Scientist: The target is a DUF4258 domain-containing protein from Bdellovibrionales, possibly just one domain of it: MPIKKVTVIQDVITALEGGALIPSKHALLQMKERNIDLSDVEEAVYRAVREEQKDSLTEQGMDWKYAIRGMNDNGDKDLRLVVVYLDAPKMLLVTAIDKNK

The starting design is an 81-residue minibinder: DESEEEKELLIMLLMWLARQLARASGLSPSEERSLFEELRKFAESSRGDPEVLNEVKKALEKYASSPATFVDALAAFLEDQ

How does it sit?

Colleague: All structures and outcomes here are computed, with no lab measurement behind them. The binder's first helix lays L9, M12, L13 and W16 across a hydrophobic target surface that includes L21, P23, L28 and M31. Binder E6 and E8 form salt bridges with target K25 and K32, and R19 and R23 with target E42. The fourth helix meets target I22, K25 and K90.

Scientist: Is E5L good or bad for binding?

Colleague: Good, by prediction. The glutamate only grazes target L29 and K32, whereas leucine settles against both, probably suiting their hydrocarbon portions. It is carried forward.

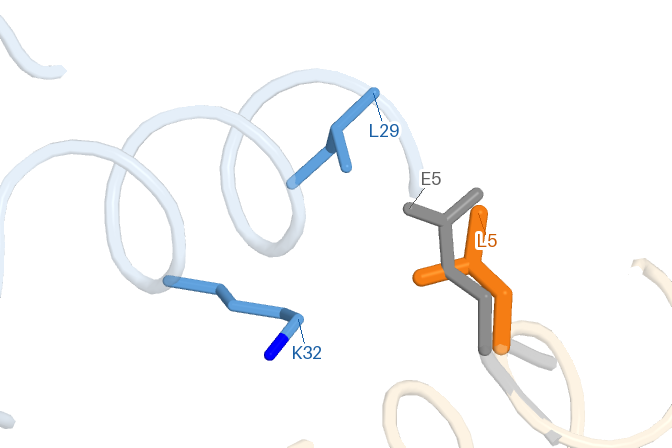
E5L beside target L29 and K32, with the old side chain gray, the new one orange and target residues blue. These views use one predicted model apiece and draw its polar contacts as dashes; the description keeps to bonds found in a majority of the models.

Scientist: Is M12F/L13E/A24V a downgrade from the best design so far?

Colleague: Yes, a large predicted downgrade, with no reliable placement of the binder. M12 and L13 normally cover target L28 and its neighbors, while A24 is peripheral. Added bulk or a buried charge could be responsible, but the mutations aren't separated.

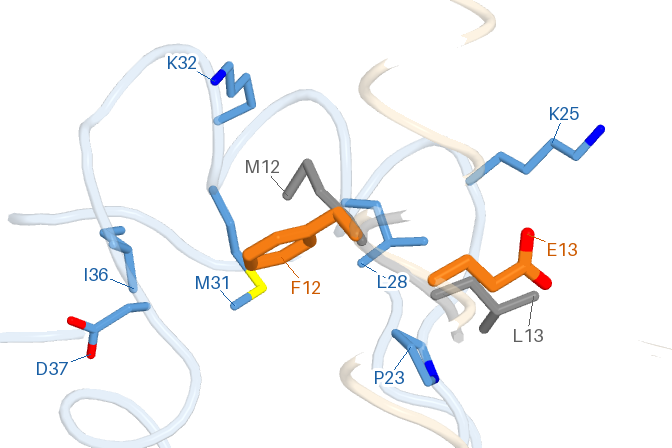
M12F and L13E with target P23, L28, M31 and K32.

Scientist: Would L9Y mature affinity?

Colleague: No, predicted affinity erodes sharply. Leucine touches target K25, L28 and L29, but tyrosine keeps only K25. The binder shifts, and its L5 loses target L29 and K32, suggesting the ring fits poorly.

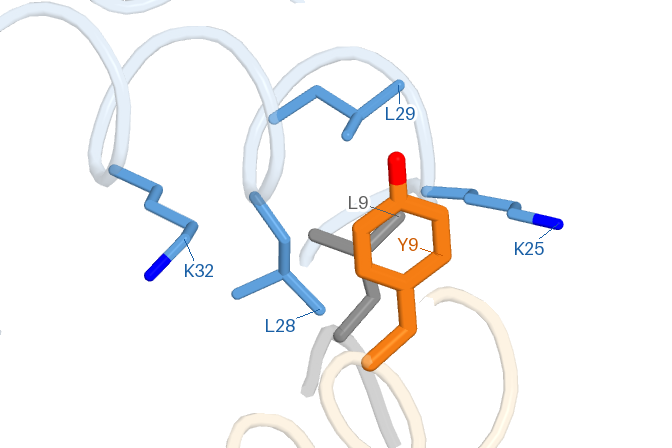
L9Y with target K25, L28, L29 and K32.

Scientist: What is the expected outcome of R19Y/Q20Y/R23H?

Colleague: Probably much weaker binding. Both salt bridges to target E42 disappear: Y19 offers a hydrogen bond instead, and H23 makes no lasting contact. Y20 keeps most of glutamine's contacts. Leaving E42 without a positive partner may contribute.

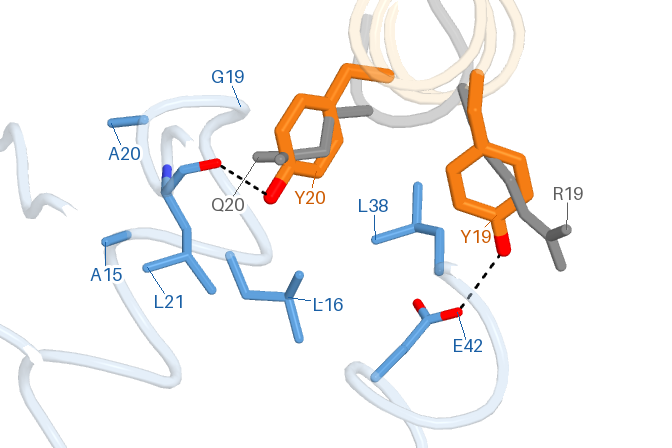
Q20Y and R19Y with target L16, L21, L38 and E42.

Scientist: Good or bad: L9E/R19W/D80V?

Colleague: Very bad in the prediction, which finds no convincing complex. The variant puts charge where L9 meets target leucines, removes R19's pairing with target E42, and replaces D80, whose backbone bonds to target K25. Blame can't be assigned to any one.

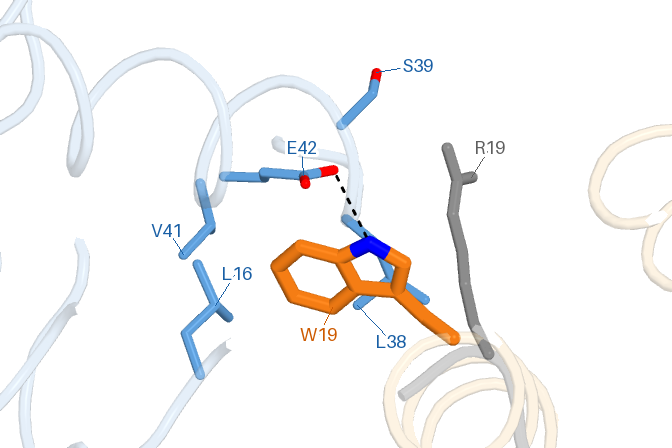
R19W with target L38, S39 and E42.

Scientist: Should Q20M/E37R/D80E count as a downgrade?

Colleague: No, a predicted upgrade. Methionine gives up glutamine's hydrogen bonds to the target backbone but still rests against L16, G19 and L21, a largely nonpolar patch. Binder E80 lies along target K25 and bonds to its backbone, while position 37 stays off the interface. All three carry forward, sharing the credit.

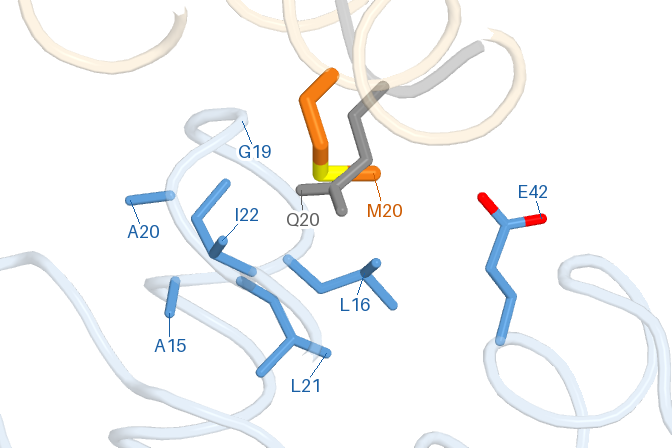
Q20M with target L16, G19, A20 and L21.

Scientist: Is E6D/L13V/E80P affinity-maturing?

Colleague: No, modelled affinity falls steeply. D6 loses the salt bridge to target K25, and P80 loses its hold on that residue too. V13 leaves target P23 and only brushes L28. The shorter side chains may simply lack reach.

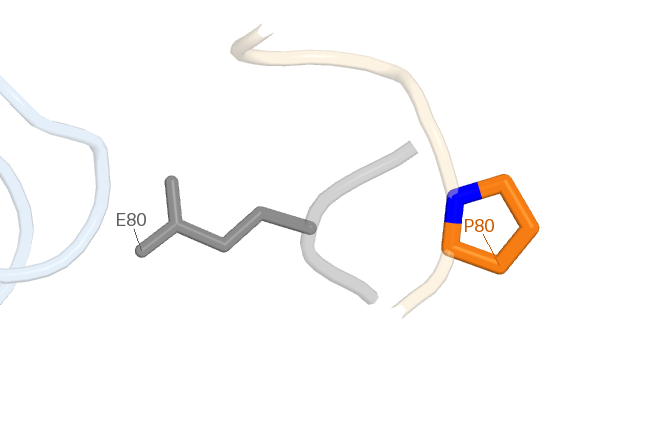
E80P with the old binder laid onto the new pose, and no target residue close enough to draw.

Scientist: What should we expect from Q81P?

Colleague: Probably unchanged binding. The binder's last residue skims target K25 either way, so little seems to depend on it. Q81 stays.

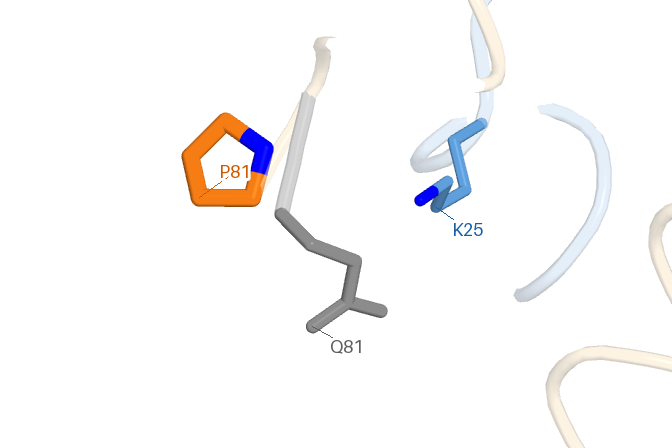
Q81P beside target K25.

Scientist: Is F70Y good or bad?

Colleague: Very good, as predicted. Phenylalanine has no steady contact, but tyrosine hydrogen-bonds to the backbone of target G19 and leans against G19 and I22. Binder A73 also regains target I22. The added hydroxyl probably anchors the ring. This becomes the best design so far.

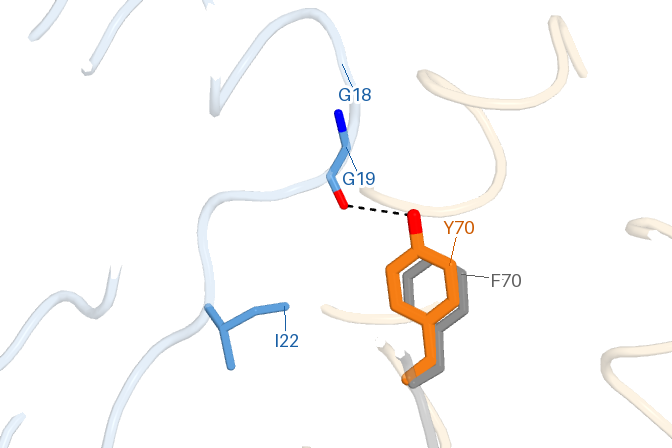
F70Y with target G18, G19 and I22.

Scientist: Is R23N a step down from that?

Colleague: No, essentially a lateral move in the prediction. Arginine touches target L16 and E17 and pairs with E42, while asparagine hydrogen-bonds to L16's backbone. That salt bridge looks dispensable, perhaps because binder R19 is still available. R23 stays.

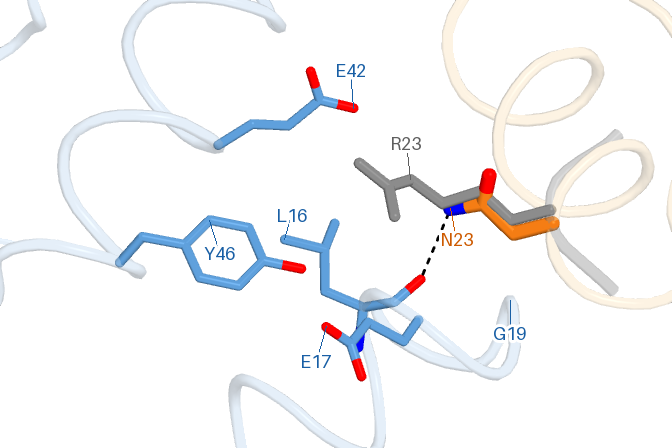
R23N with target L16, E17 and E42.

Scientist: Would A76R mature affinity?

Colleague: No, predicted affinity stays flat. Alanine is out of contact, and arginine just skims target L86 and L92, apparently too lightly to matter. It isn't kept.

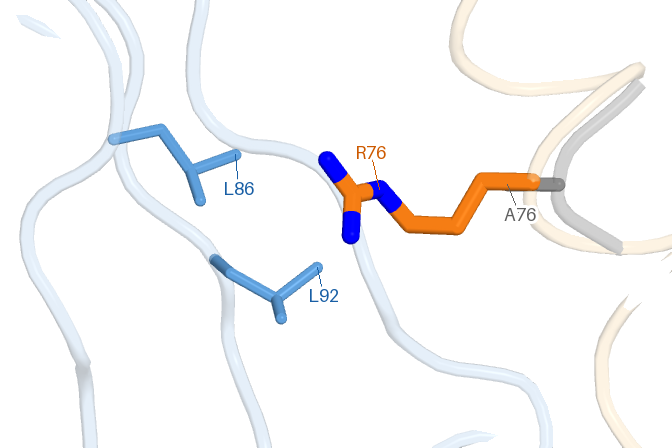
A76R near target L86 and L92.

Scientist: What is the expected outcome of L13F?

Colleague: Probably unchanged binding. The ring keeps leucine's contacts with target P23 and L28 and adds I22, but binder M12 loses target M31 and T69 loses I22. Gains and losses seem to cancel, so L13 stays.

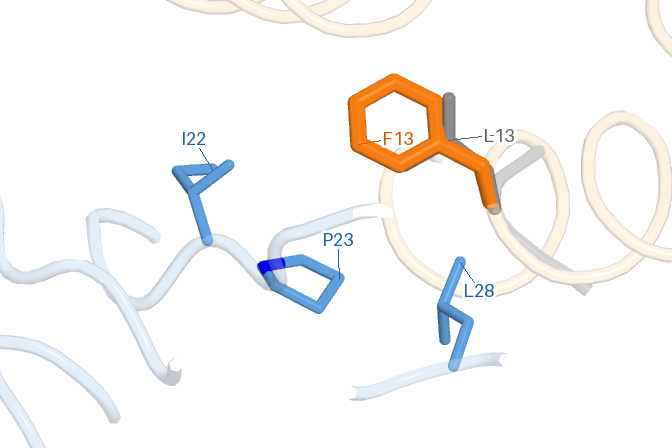
L13F with target I22, P23 and L28.

Scientist: Good or bad: M20T?

Colleague: Predicted to be very bad. Methionine spans target L16, G19 and L21, whereas threonine scarcely reaches G19. Glutamine also spanned that patch, so length is the likely issue.

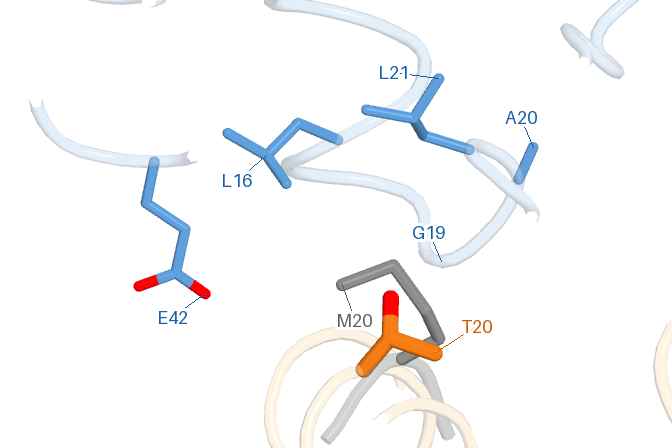
M20T with target L16, G19 and L21.

Scientist: Is W16Q/T69D/A75K a downgrade?

Colleague: Yes, a large predicted one, leaving the binder without a trustworthy position. W16 normally nestles among target L21, P23, M31, L38, V41 and L93 and bonds to L21's backbone. T69 touches target I22 and K90, while A75 has no stable contact. Losing the tryptophan is the natural suspect, though it isn't isolated.

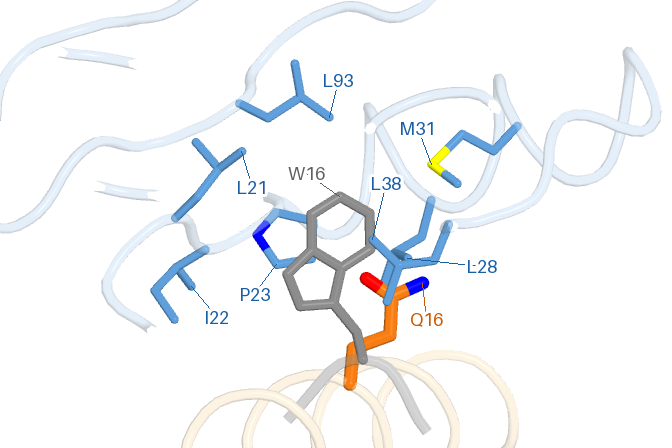
W16Q, with the variant laid onto the earlier design's pose, among target L21, P23, M31 and L38.

Scientist: Does L13F/L17I/D72E mature affinity?

Colleague: No, computed affinity holds level. F13 covers target P23 and L28, and I17 grazes target I22 as leucine does. E72 gains a salt bridge to target K90 with no evident benefit, perhaps because it is exposed to water. None is kept.

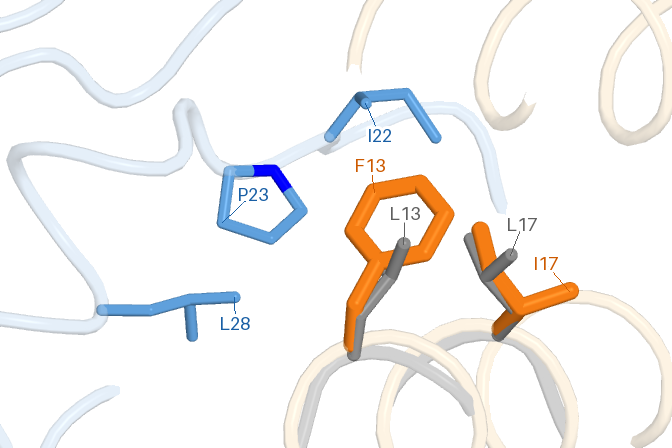
L13F and L17I with target I22, P23 and L28.

Scientist: What should we expect from E6K/Y70F/A76R?

Colleague: Probably diminished binding. K6 cannot pair with target K25, F70 loses tyrosine's hold on target G19 and I22, and R76 meets target L86. Since A76R alone is neutral and F70Y helps greatly, removing the hydroxyl likely matters, and the charge reversal may too.

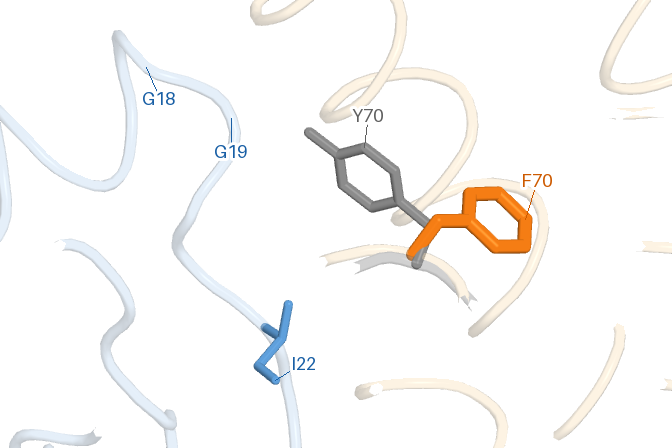
Y70F with target G18, G19 and I22.

Scientist: Is L13D good or bad?

Colleague: Very bad, by prediction. Aspartate keeps target L28 but loses P23, and binder M20 comes away from target L16 and L21. With leucine and phenylalanine both tolerated, a short, charged side chain seems ill suited to this greasy spot.

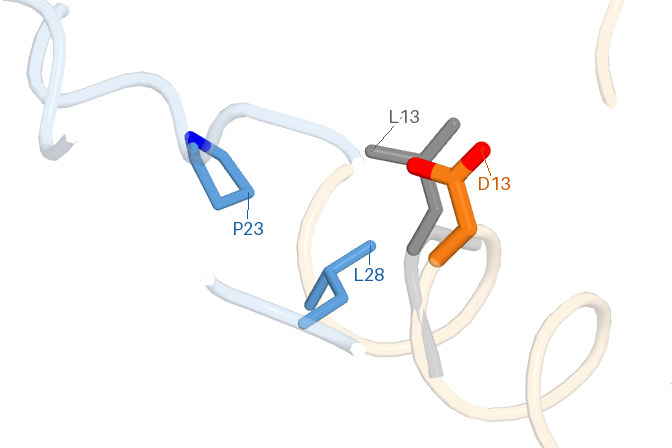
L13D with target P23 and L28.

Scientist: Would R23M/T69L/F77Q be a downgrade?

Colleague: Yes, a large one in the prediction. M23 loses the salt bridge to target E42, and L69 adds target A20. Q77 gives up target L28 and the backbone bond to K25, while binder E80 loses its hydrogen bonds to target K25 and H26. Given that R23N is tolerated, I suspect the fourth helix, particularly F77Q, though that is unproven.

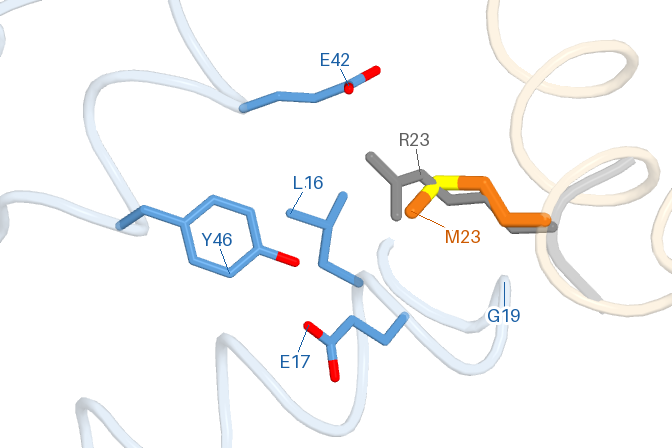
R23M with target L16, E17 and E42.

Scientist: Is E8I affinity-maturing?

Colleague: No, predicted affinity stays flat. Isoleucine trades the salt bridge with target K32 for nonpolar contact with the same lysine, apparently an even exchange. E8 stays.

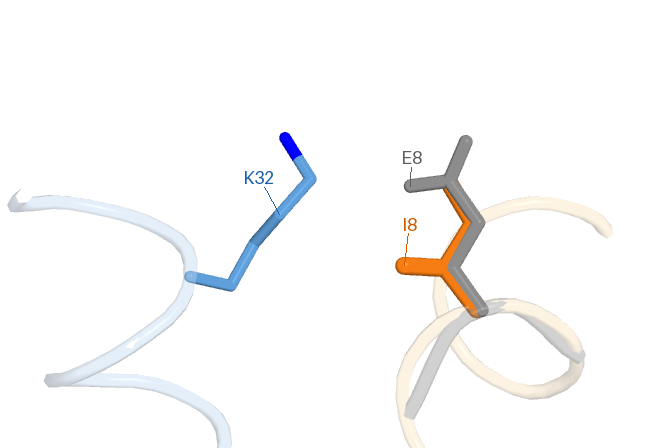
E8I beside target K32.

Scientist: Which design is best overall?

Colleague: The one carrying E5L/Q20M/E37R/F70Y/D80E, predicted to bind far better than the start, with a confidently modelled interface: DESELEKELLIMLLMWLARMLARASGLSPSEERSLFRELRKFAESSRGDPEVLNEVKKALEKYASSPATYVDALAAFLEEQ

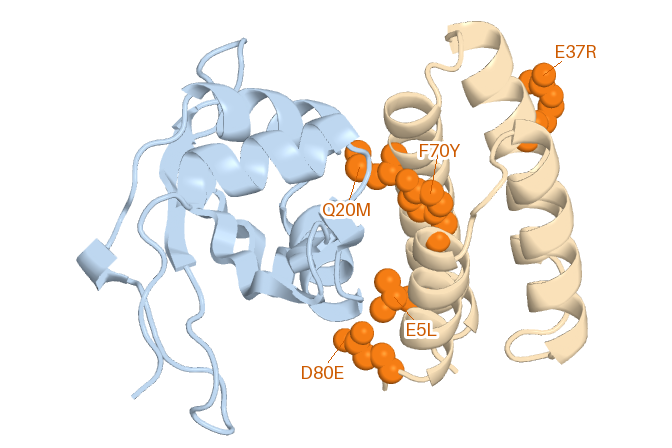
The whole final complex, with the target pale blue, the binder pale orange and side chains that differ from the start as orange spheres.

Scientist: So what does this target want from a binder?

Colleague: The predictions favor a hydrophobic face on the binder's first helix: leucine at 5 and 9, leucine or phenylalanine at 13, and a long side chain such as methionine at 20. M12 and W16 sit centrally and look worth keeping, though they change only in combinations. On the fourth helix, the clearest gain is Y70, bonding to target G19's backbone.

More tentatively, they favor binder E6, F77 and E80 around target K25, and R19 facing target E42. Binder positions 8, 23, 76 and 81 tolerate the single substitutions tried, and an extra salt bridge at the rim brings no evident gain. They disfavor tyrosine at 9, acidic residues on the hydrophobic face, and a side chain at 20 too short to reach target L16 and L21.